# Reshaping a minibinder against a bacterial thioredoxin

Our target was a thioredoxin from a Betaproteobacteria bacterium, one of a family known for reducing disulfide bonds. Its site was a helical face flanked by loops, mixing nonpolar and charged side chains.

Here is the target: MLIRCPHCKIKNRIPEDRLDEALQCGRCHQTIFEGAVVDLSESEWADIANHSNRLMVIDFWAEWCGPCKTMAPQFEIVASQLPAIRFAKINTDLAPNLSSTLAIRSIPTLLLWKNGRELDRRAGAMPASALRAWLERHGSDRS

And here is the starting minibinder, 83 residues long: MSKLDIAFEKFLKDLEKKGISKKIIEKFKKAYEEYKKTGDKYYFIRQMAKIFDEMGEKDEEQLQIFLESKEFMEFMEELMKAN

A model of the two together, with the target as the first chain:
């Protein structure tokens, strides 16, 4: 699959069976999924959902959504603090089929995903402290 | 001056207007100057996160107001567009 580096924006080809490894960008050598927020397309999400077992939180957003824009910088802050959790964002205007399939009825919505299934979700903007607490509660579950 | 520089200055002025100490403001300035030298955006974000933690230890409710501010949002939008 092709994943855009959150640091330098170059696309990286990643084999599906290596999605769960510690991946570095081929150009800038920075980690792709650790400490940063990866912008995913609908098809890239489908590949991750089918082939990755890593804990991931996804911010569903859109350009017209004021509360989404207020939360976005806080999502970046928390990503930098919790590098063991993968952070992604999906623009719902560019992913209409996915929004319908996952029943995203309002934005922002934060979706927590692991092992091909949804673990939890939170509708509405969430302050950084609450987001961090929510994620740490799930990240400590080593089932 | 770049759009990012202008947005950063507006963010700092908002902190000053809201009574944030000079010491905290200088920490933001130092971190931003390091970012300008290195281009390391996510290191800068981590440095900001540490400064926000320090502010929140004194007044968590006030910190949340800054994190939701238009000035911080606009600065972060410009930061994420850079490079």
């Amino acid at each position: 699959m092709l994943i855009r580096c959150p640091h330098c924006k170059i696309k990286n080809r990643i084999p599906e069976d290596r999605l769960d490894e510690a991946l570095q960008c081929g150009r800038c050598h920075q980690t792709i999924f650790e400490g940063a927020v990866v912008d995913l397309s609908e098809s890239e999400w489908a590949d991750i959902a089918n082939h990755s077992n890593r804990l991931m939180v996804i911010d569903f957003w859109a350009e017209w959504c004021g509360p989404c824009k207020t939360m976005a910088p806080q999502f970046e802050i928390v990503a930098s603090q919790l590098p063991a959790i993968r952070f992604a964002k999906i623009n719902t205007d560019l992913a209409p089929n996915l929004s319908s399939t996952l029943a995203i009825r309002s934005i922002p919505t934060l979706l927590l995903w692991k092992n091909g299934r949804e673990l939890d979700r939170r509708a509405g903007a969430m302050p950084a402290s609450a987001l961090r607490a929510w994620l740490e509660r799930h990240g400590s579950d080593r089932s | 001056m770049s759009k990012l520089d202008i947005a950063f200055e507006k963010f700092l002025k908002d902190l000053e207007k809201k009574g944030i100490s000079k010491k905290i403001i200088e920490k933001f300035k130092k971190a931003y100057e390091e970012y300008k030298k290195t281009g390391d955006k996510y290191y800068f974000i981590r440095q900001m996160a540490k400064i926000f933690d320090e502010m929140g230890e004194k007044d968590e409710e006030q910190l949340q107001i800054f994190l939701e501010s238009k000035e911080f949002m606009e600065f972060m939008e410009e930061l994420m567009k850079a490079n």

Every structure and outcome I'll describe was computed, and none was measured.

In the starting model, binder helices 3, 4 and 5 met the target's helical stretch from Lys69 to Gln81, and reached the loops around its His7, Ala36 and Pro127. At each step, a script made swaps in the best design so far, always on the binder.

## Ala49Ile/Glu77Gln

The first step, Ala49Ile/Glu77Gln, came out far behind in the prediction. Binder Ala49, in helix 3, had rested against target Gln81, while Glu77, in helix 5, grazed target Lys69. The variant could not be placed reliably. Isoleucine may have crowded a tight spot, but the swaps came together, so neither could take the blame alone.

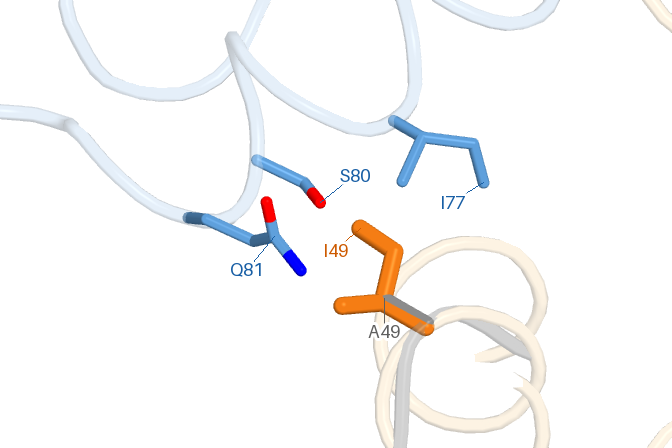
Ala49Ile laid onto the earlier pose, with the old side chain gray, the new one orange, and target Ile77, Ser80 and Gln81 blue. The close-ups each come from a single predicted structure, whose polar contacts are dashed; only those that persist from model to model count as bonds in the text.

## Phe72Val

Phe72Val made the design much less likely to bind, by the model. This helix 5 phenylalanine had lain against target Pro73, and with valine no dependable pose emerged. Aromatic rings pair well with proline, and valine was probably too short to substitute.

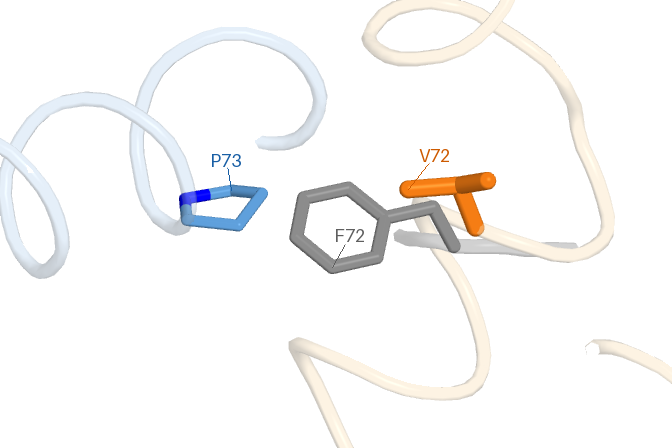
Phe72Val laid onto the earlier pose, beside target Pro73.

## Met73Ala/Glu77Asp

Met73Ala/Glu77Asp was predicted to be strongly deleterious. Binder Met73 had covered target Lys69 and Thr70, with Glu77 just reaching that lysine. Both swaps shortened helix 5 side chains, and the pose became uncertain, perhaps because too little surface remained in contact.

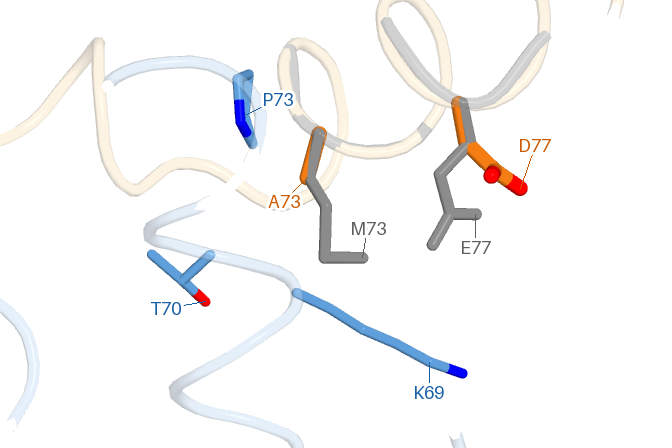
Met73Ala/Glu77Asp laid onto the earlier pose, near target Lys69, Thr70 and Pro73.

## Tyr42Trp/Arg46Tyr

By the score, Tyr42Trp/Arg46Tyr was far inferior. Binder Tyr42, in helix 3, had nestled against target Pro6, His7 and Ala36 and hydrogen-bonded to target Glu76, while Arg46 brushed target Ser80. The variant found no convincing placement. Tryptophan is bulkier and lacks tyrosine's hydroxyl, a plausible problem, though losing the arginine may also have mattered.

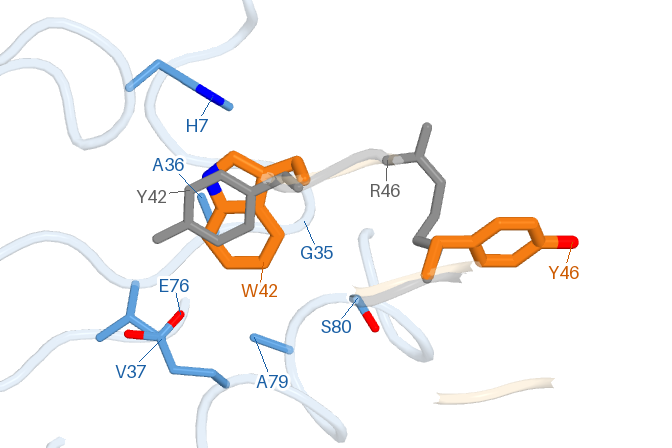
Tyr42Trp/Arg46Tyr laid onto the earlier pose, near target His7, Ala36, Glu76 and Ser80.

## Phe52Asn/Glu68Leu

Phe52Asn/Glu68Leu fell far behind in the prediction. Binder Phe52, in helix 3, had leaned on target Ile77, and Glu68, in helix 4, on target Thr70. No trustworthy pose remained. A small polar asparagine seemed a poor partner for isoleucine, although its effect was not isolated.

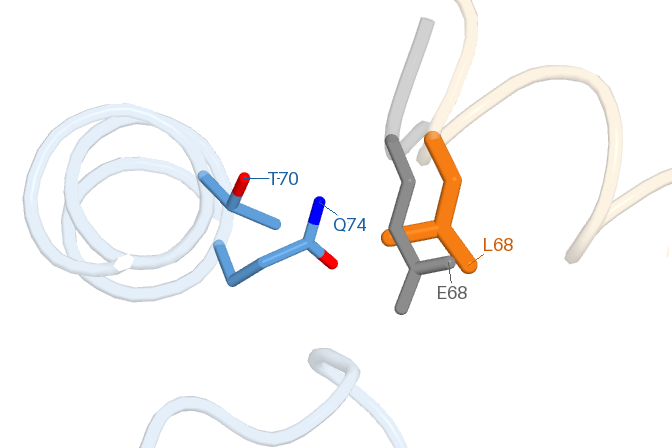
Glu68Leu beside target Thr70 and Gln74.

## Glu68Asn

On its own, Glu68Asn was predicted to be highly deleterious. The model could no longer settle the binder on the target. Asparagine is a carbon shorter than glutamate, so it may have fallen short of target Thr70.

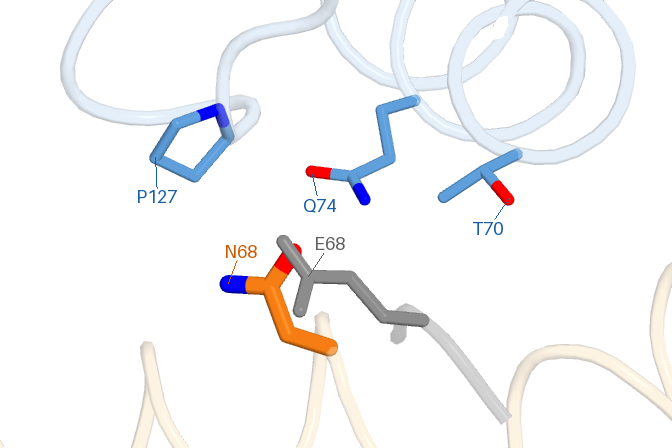
Glu68Asn with target Thr70, Gln74 and Pro127.

## Tyr42His/Met73Gln

With Tyr42His/Met73Gln, the design was less likely to bind, by the model. Its placement was unreliable, so the reasons were conjecture. Histidine might not have spanned the gap from the target's loops to its Glu76, and glutamine offered target Lys69 and Thr70 a more polar surface than methionine had.

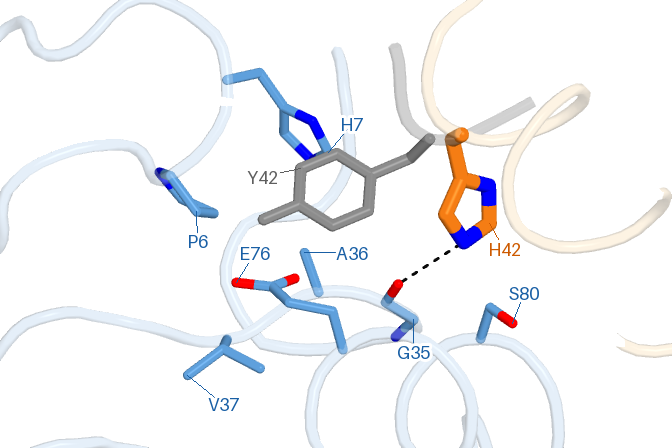
Tyr42His among target Pro6, His7, Ala36 and Glu76.

## Glu60Tyr

Glu60Tyr proved far inferior by the score. Binder Glu60, in helix 4, had only skimmed target Ser129, yet the variant had no credible pose. That faint contact did not explain so large a drop.

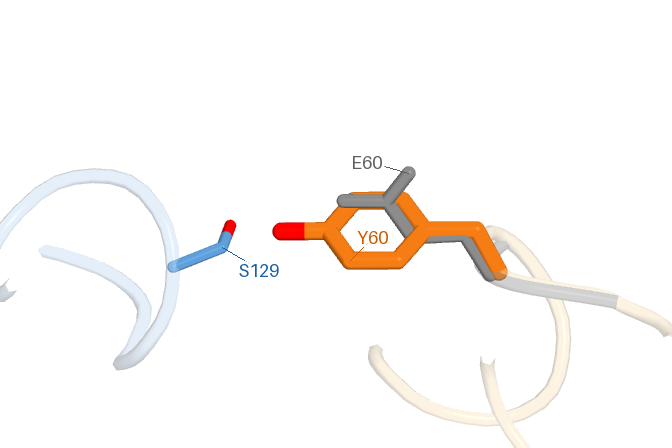
Glu60Tyr laid onto the earlier pose, near target Ser129.

## Glu68Met

Glu68Met came out ahead in the prediction and replaced the starting sequence as the best design so far. Methionine kept glutamate's contact with target Thr70 and added target Gln74, Met126 and Pro127.

Other contacts shifted too. Binder Gln64 traded a hydrogen bond to target Gln74 for one to Ser129, binder Leu67 exchanged packing against Gln74 for a backbone hydrogen bond, and binder Tyr42 settled against target Glu76.

Why methionine? A long, flexible, nonpolar chain probably reached surface that asparagine could not. Leucine is nonpolar too, but shorter and branched, and it had been tried only alongside another swap.

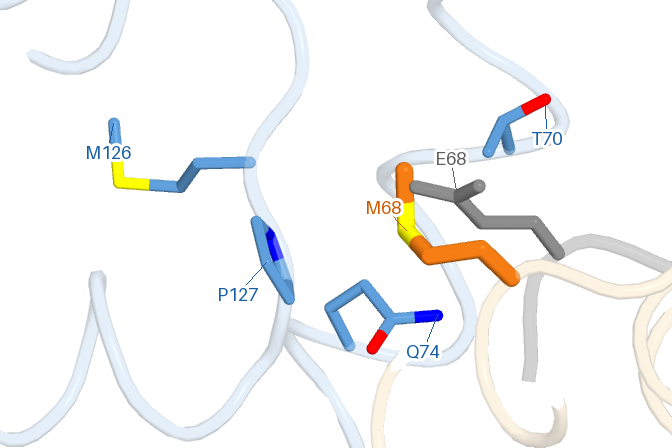
Glu68Met with target Thr70, Gln74, Met126 and Pro127.

## Met73Val/Met76His

Added to that design, Met73Val/Met76His was predicted to be beneficial, and both swaps were carried forward. Valine preserved the contacts with target Lys69 and Thr70, perhaps supplying nonpolar bulk that alanine and glutamine had lacked. Histidine, also in helix 5, kept methionine's contacts with target Pro73 and Glu76 and added Ala72. Its polar ring may have suited that partly acidic patch.

Meanwhile, binder Glu77 gained packing and a salt bridge with target Lys69, while binder Ile45 and Arg46 eased away from target Ile77 and Ser80, respectively. The credit belonged to the pair.

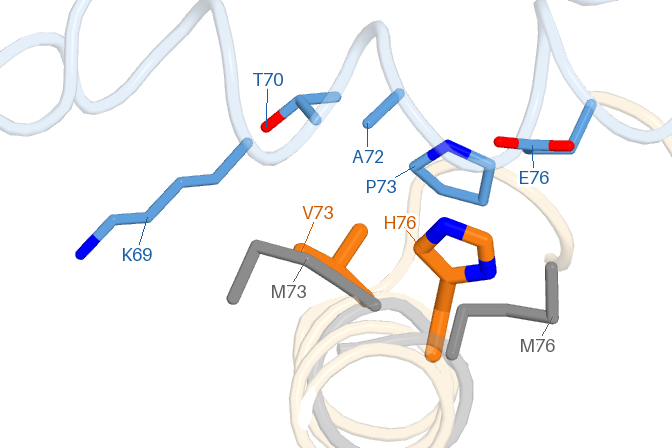
Met73Val/Met76His with target Lys69, Thr70, Ala72, Pro73 and Glu76.

## His76Leu/Glu77Asp

His76Leu/Glu77Asp left the design far less likely to bind, by the model. The pose became doubtful. Leucine removed the ring lying against target Ala72, Pro73 and Glu76, and aspartate may have been too short for target Lys69. Glu77Asp had now appeared in two large setbacks, though never alone.

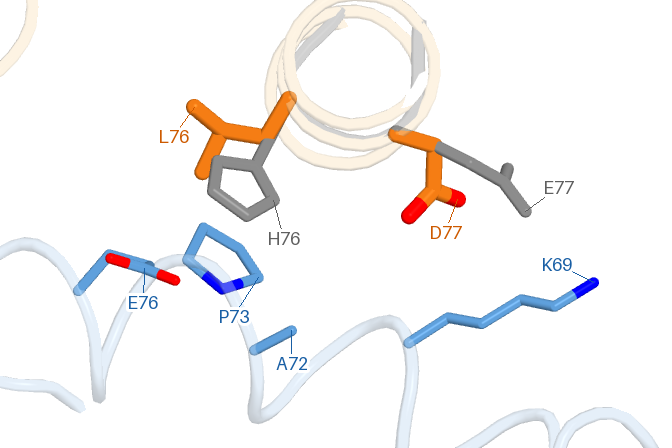
His76Leu/Glu77Asp laid onto the earlier pose, near target Lys69, Ala72, Pro73 and Glu76.

## Ile45Asp/Arg46Tyr

The prediction put Ile45Asp/Arg46Tyr far behind the best design so far. In helix 3, Ile45 had been resting on target Glu76, with Arg46 at the edge of target Ser80. The variant could not be positioned with confidence. Adding an acid and removing a positive charge near that glutamate may have caused repulsion.

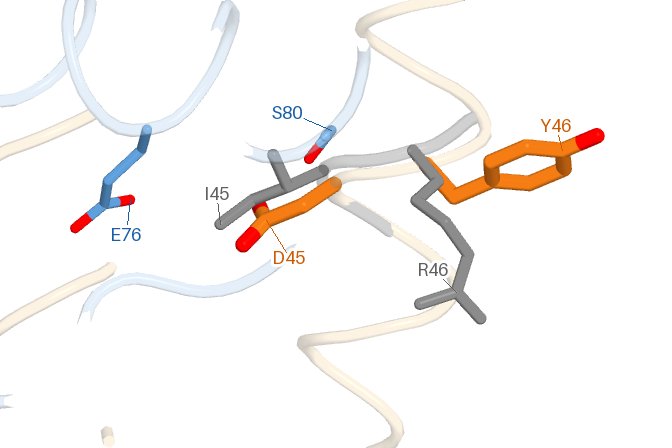
Ile45Asp/Arg46Tyr near target Glu76 and Ser80.

## Glu60Gln/Gln64Asp

Glu60Gln/Gln64Asp was superior by the score, so both helix 4 swaps were kept. Binder position 60 still only grazed target Ser129. Gln64 had touched target Pro127 and Ser129 and hydrogen-bonded to the backbone of Ala128 and Ser129. Aspartate retained the Pro127 contact and a hydrogen bond to Ser129, while binder Met68 gained target Ala125.

Aspartate often suits the start of a helix, where this serine sat. Still, the contacts did not clearly explain the gain or show which swap produced it.

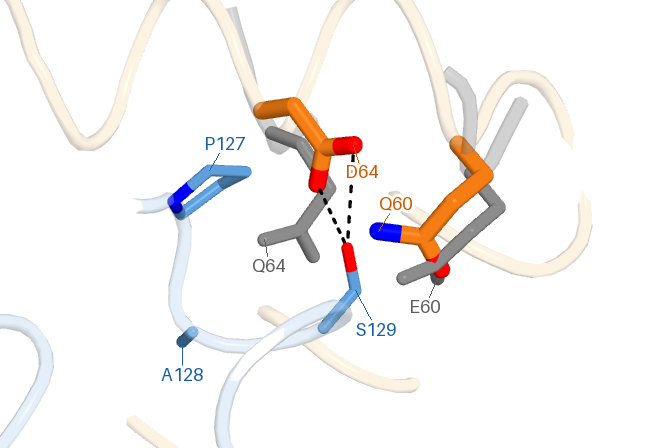
Glu60Gln/Gln64Asp beside target Pro127, Ala128 and Ser129.

## Glu77Ile

Glu77Ile was predicted to be roughly neutral and was not kept. By then the binder's glutamate simply lay against target Lys69, and isoleucine did the same. This suggested that reaching the lysine mattered more than carrying the opposite charge.

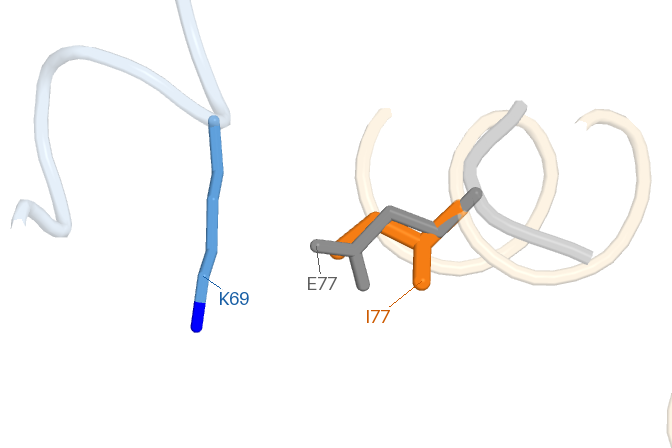
Glu77Ile beside target Lys69.

## Phe66Met/Leu67Ala

In the prediction, Phe66Met/Leu67Ala came out a long way behind. Binder position 66, in helix 4, made no lasting target contact before or after. Alanine at 67 kept the backbone hydrogen bond to target Gln74 but lost leucine's contact with target Ile77.

Elsewhere, binder Tyr42 lost its hydrogen bond to target Glu76, and binder Met68 traded target Ala125 for Gln74. A salt bridge gained between binder Asp53 and target Arg132 apparently could not compensate. Lost nonpolar packing was one possible cause, and a disturbed binder fold another.

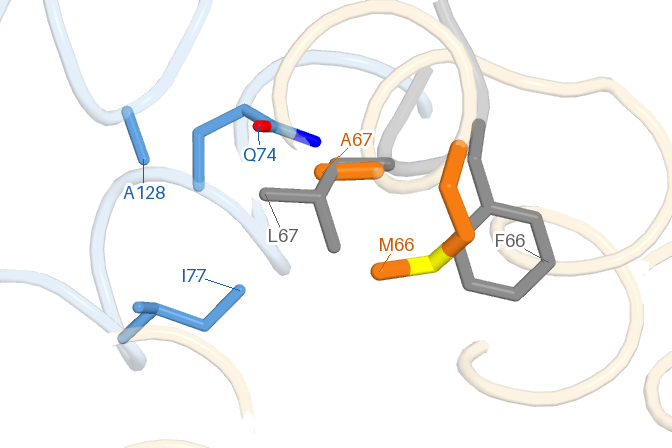
Phe66Met/Leu67Ala near target Gln74, Ile77 and Ala128.

## Ile45His/Leu67His

Ile45His/Leu67His was greatly inferior by the score. Binder His67 kept leucine's contacts with target Gln74 and Ile77, but His45 only brushed target Glu76 and Ser80, where isoleucine had sat against the glutamate. Binder Met68 gained target Gln74, and binder Tyr42 again lost its hydrogen bond to target Glu76. The polar rings may have loosened the fit around that glutamate.

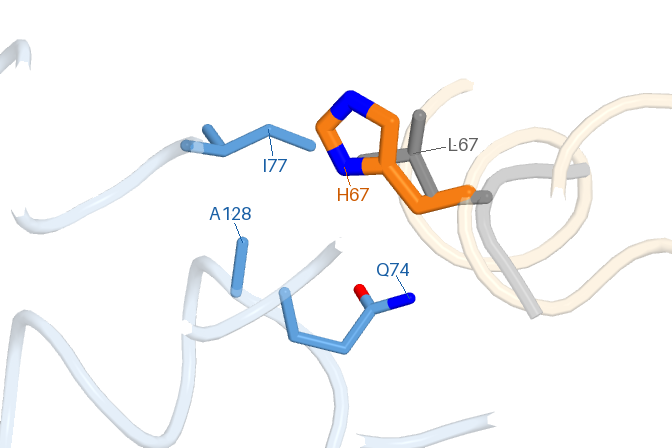
Leu67His near target Gln74, Ile77 and Ala128.

## Glu60Gln/Gln64Asp/Glu68Met/Met73Val/Met76His

The overall best design carried these five swaps. It came out far ahead of the start in the prediction, with a confidently modelled interface.

Here is its sequence: MSKLDIAFEKFLKDLEKKGISKKIIEKFKKAYEEYKKTGDKYYFIRQMAKIFDEMGEKDQEQLDIFLMSKEFVEFHEELMKAN

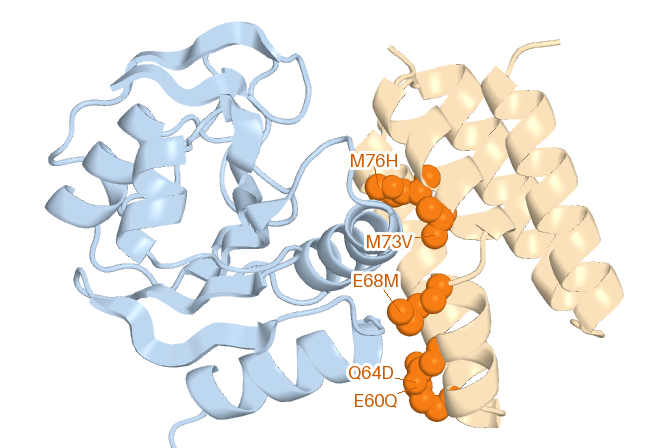
The whole final complex, with the target pale blue, the binder pale orange, and side chains that differ from the start as orange spheres.

So what did this target want? The clearest preference in the predictions was for a long, flexible, nonpolar side chain at binder position 68, bridging target Thr70 and the loop from Ala125 to Pro127. They also favored keeping binder Phe52, Leu67 and Phe72 as hydrophobic cover for target Ile77 and Pro73. Around target Glu76, they favored a hydrogen-bonding tyrosine at binder position 42, isoleucine at 45 and histidine at 76. Binder Val73 against target Lys69 and Thr70, and Asp64 bonded to target Ser129, rounded out the interface, while binder position 77 accepted glutamate or isoleucine.

The predictions argued against shrinking binder positions 68 or 72, or putting tyrosine at 60. More tentatively, because those swaps came in pairs, they disfavored alanine at 67 or 73, polar side chains at 45 or 52, other rings at 42, tyrosine at 46, extra bulk at 49 and aspartate at 77.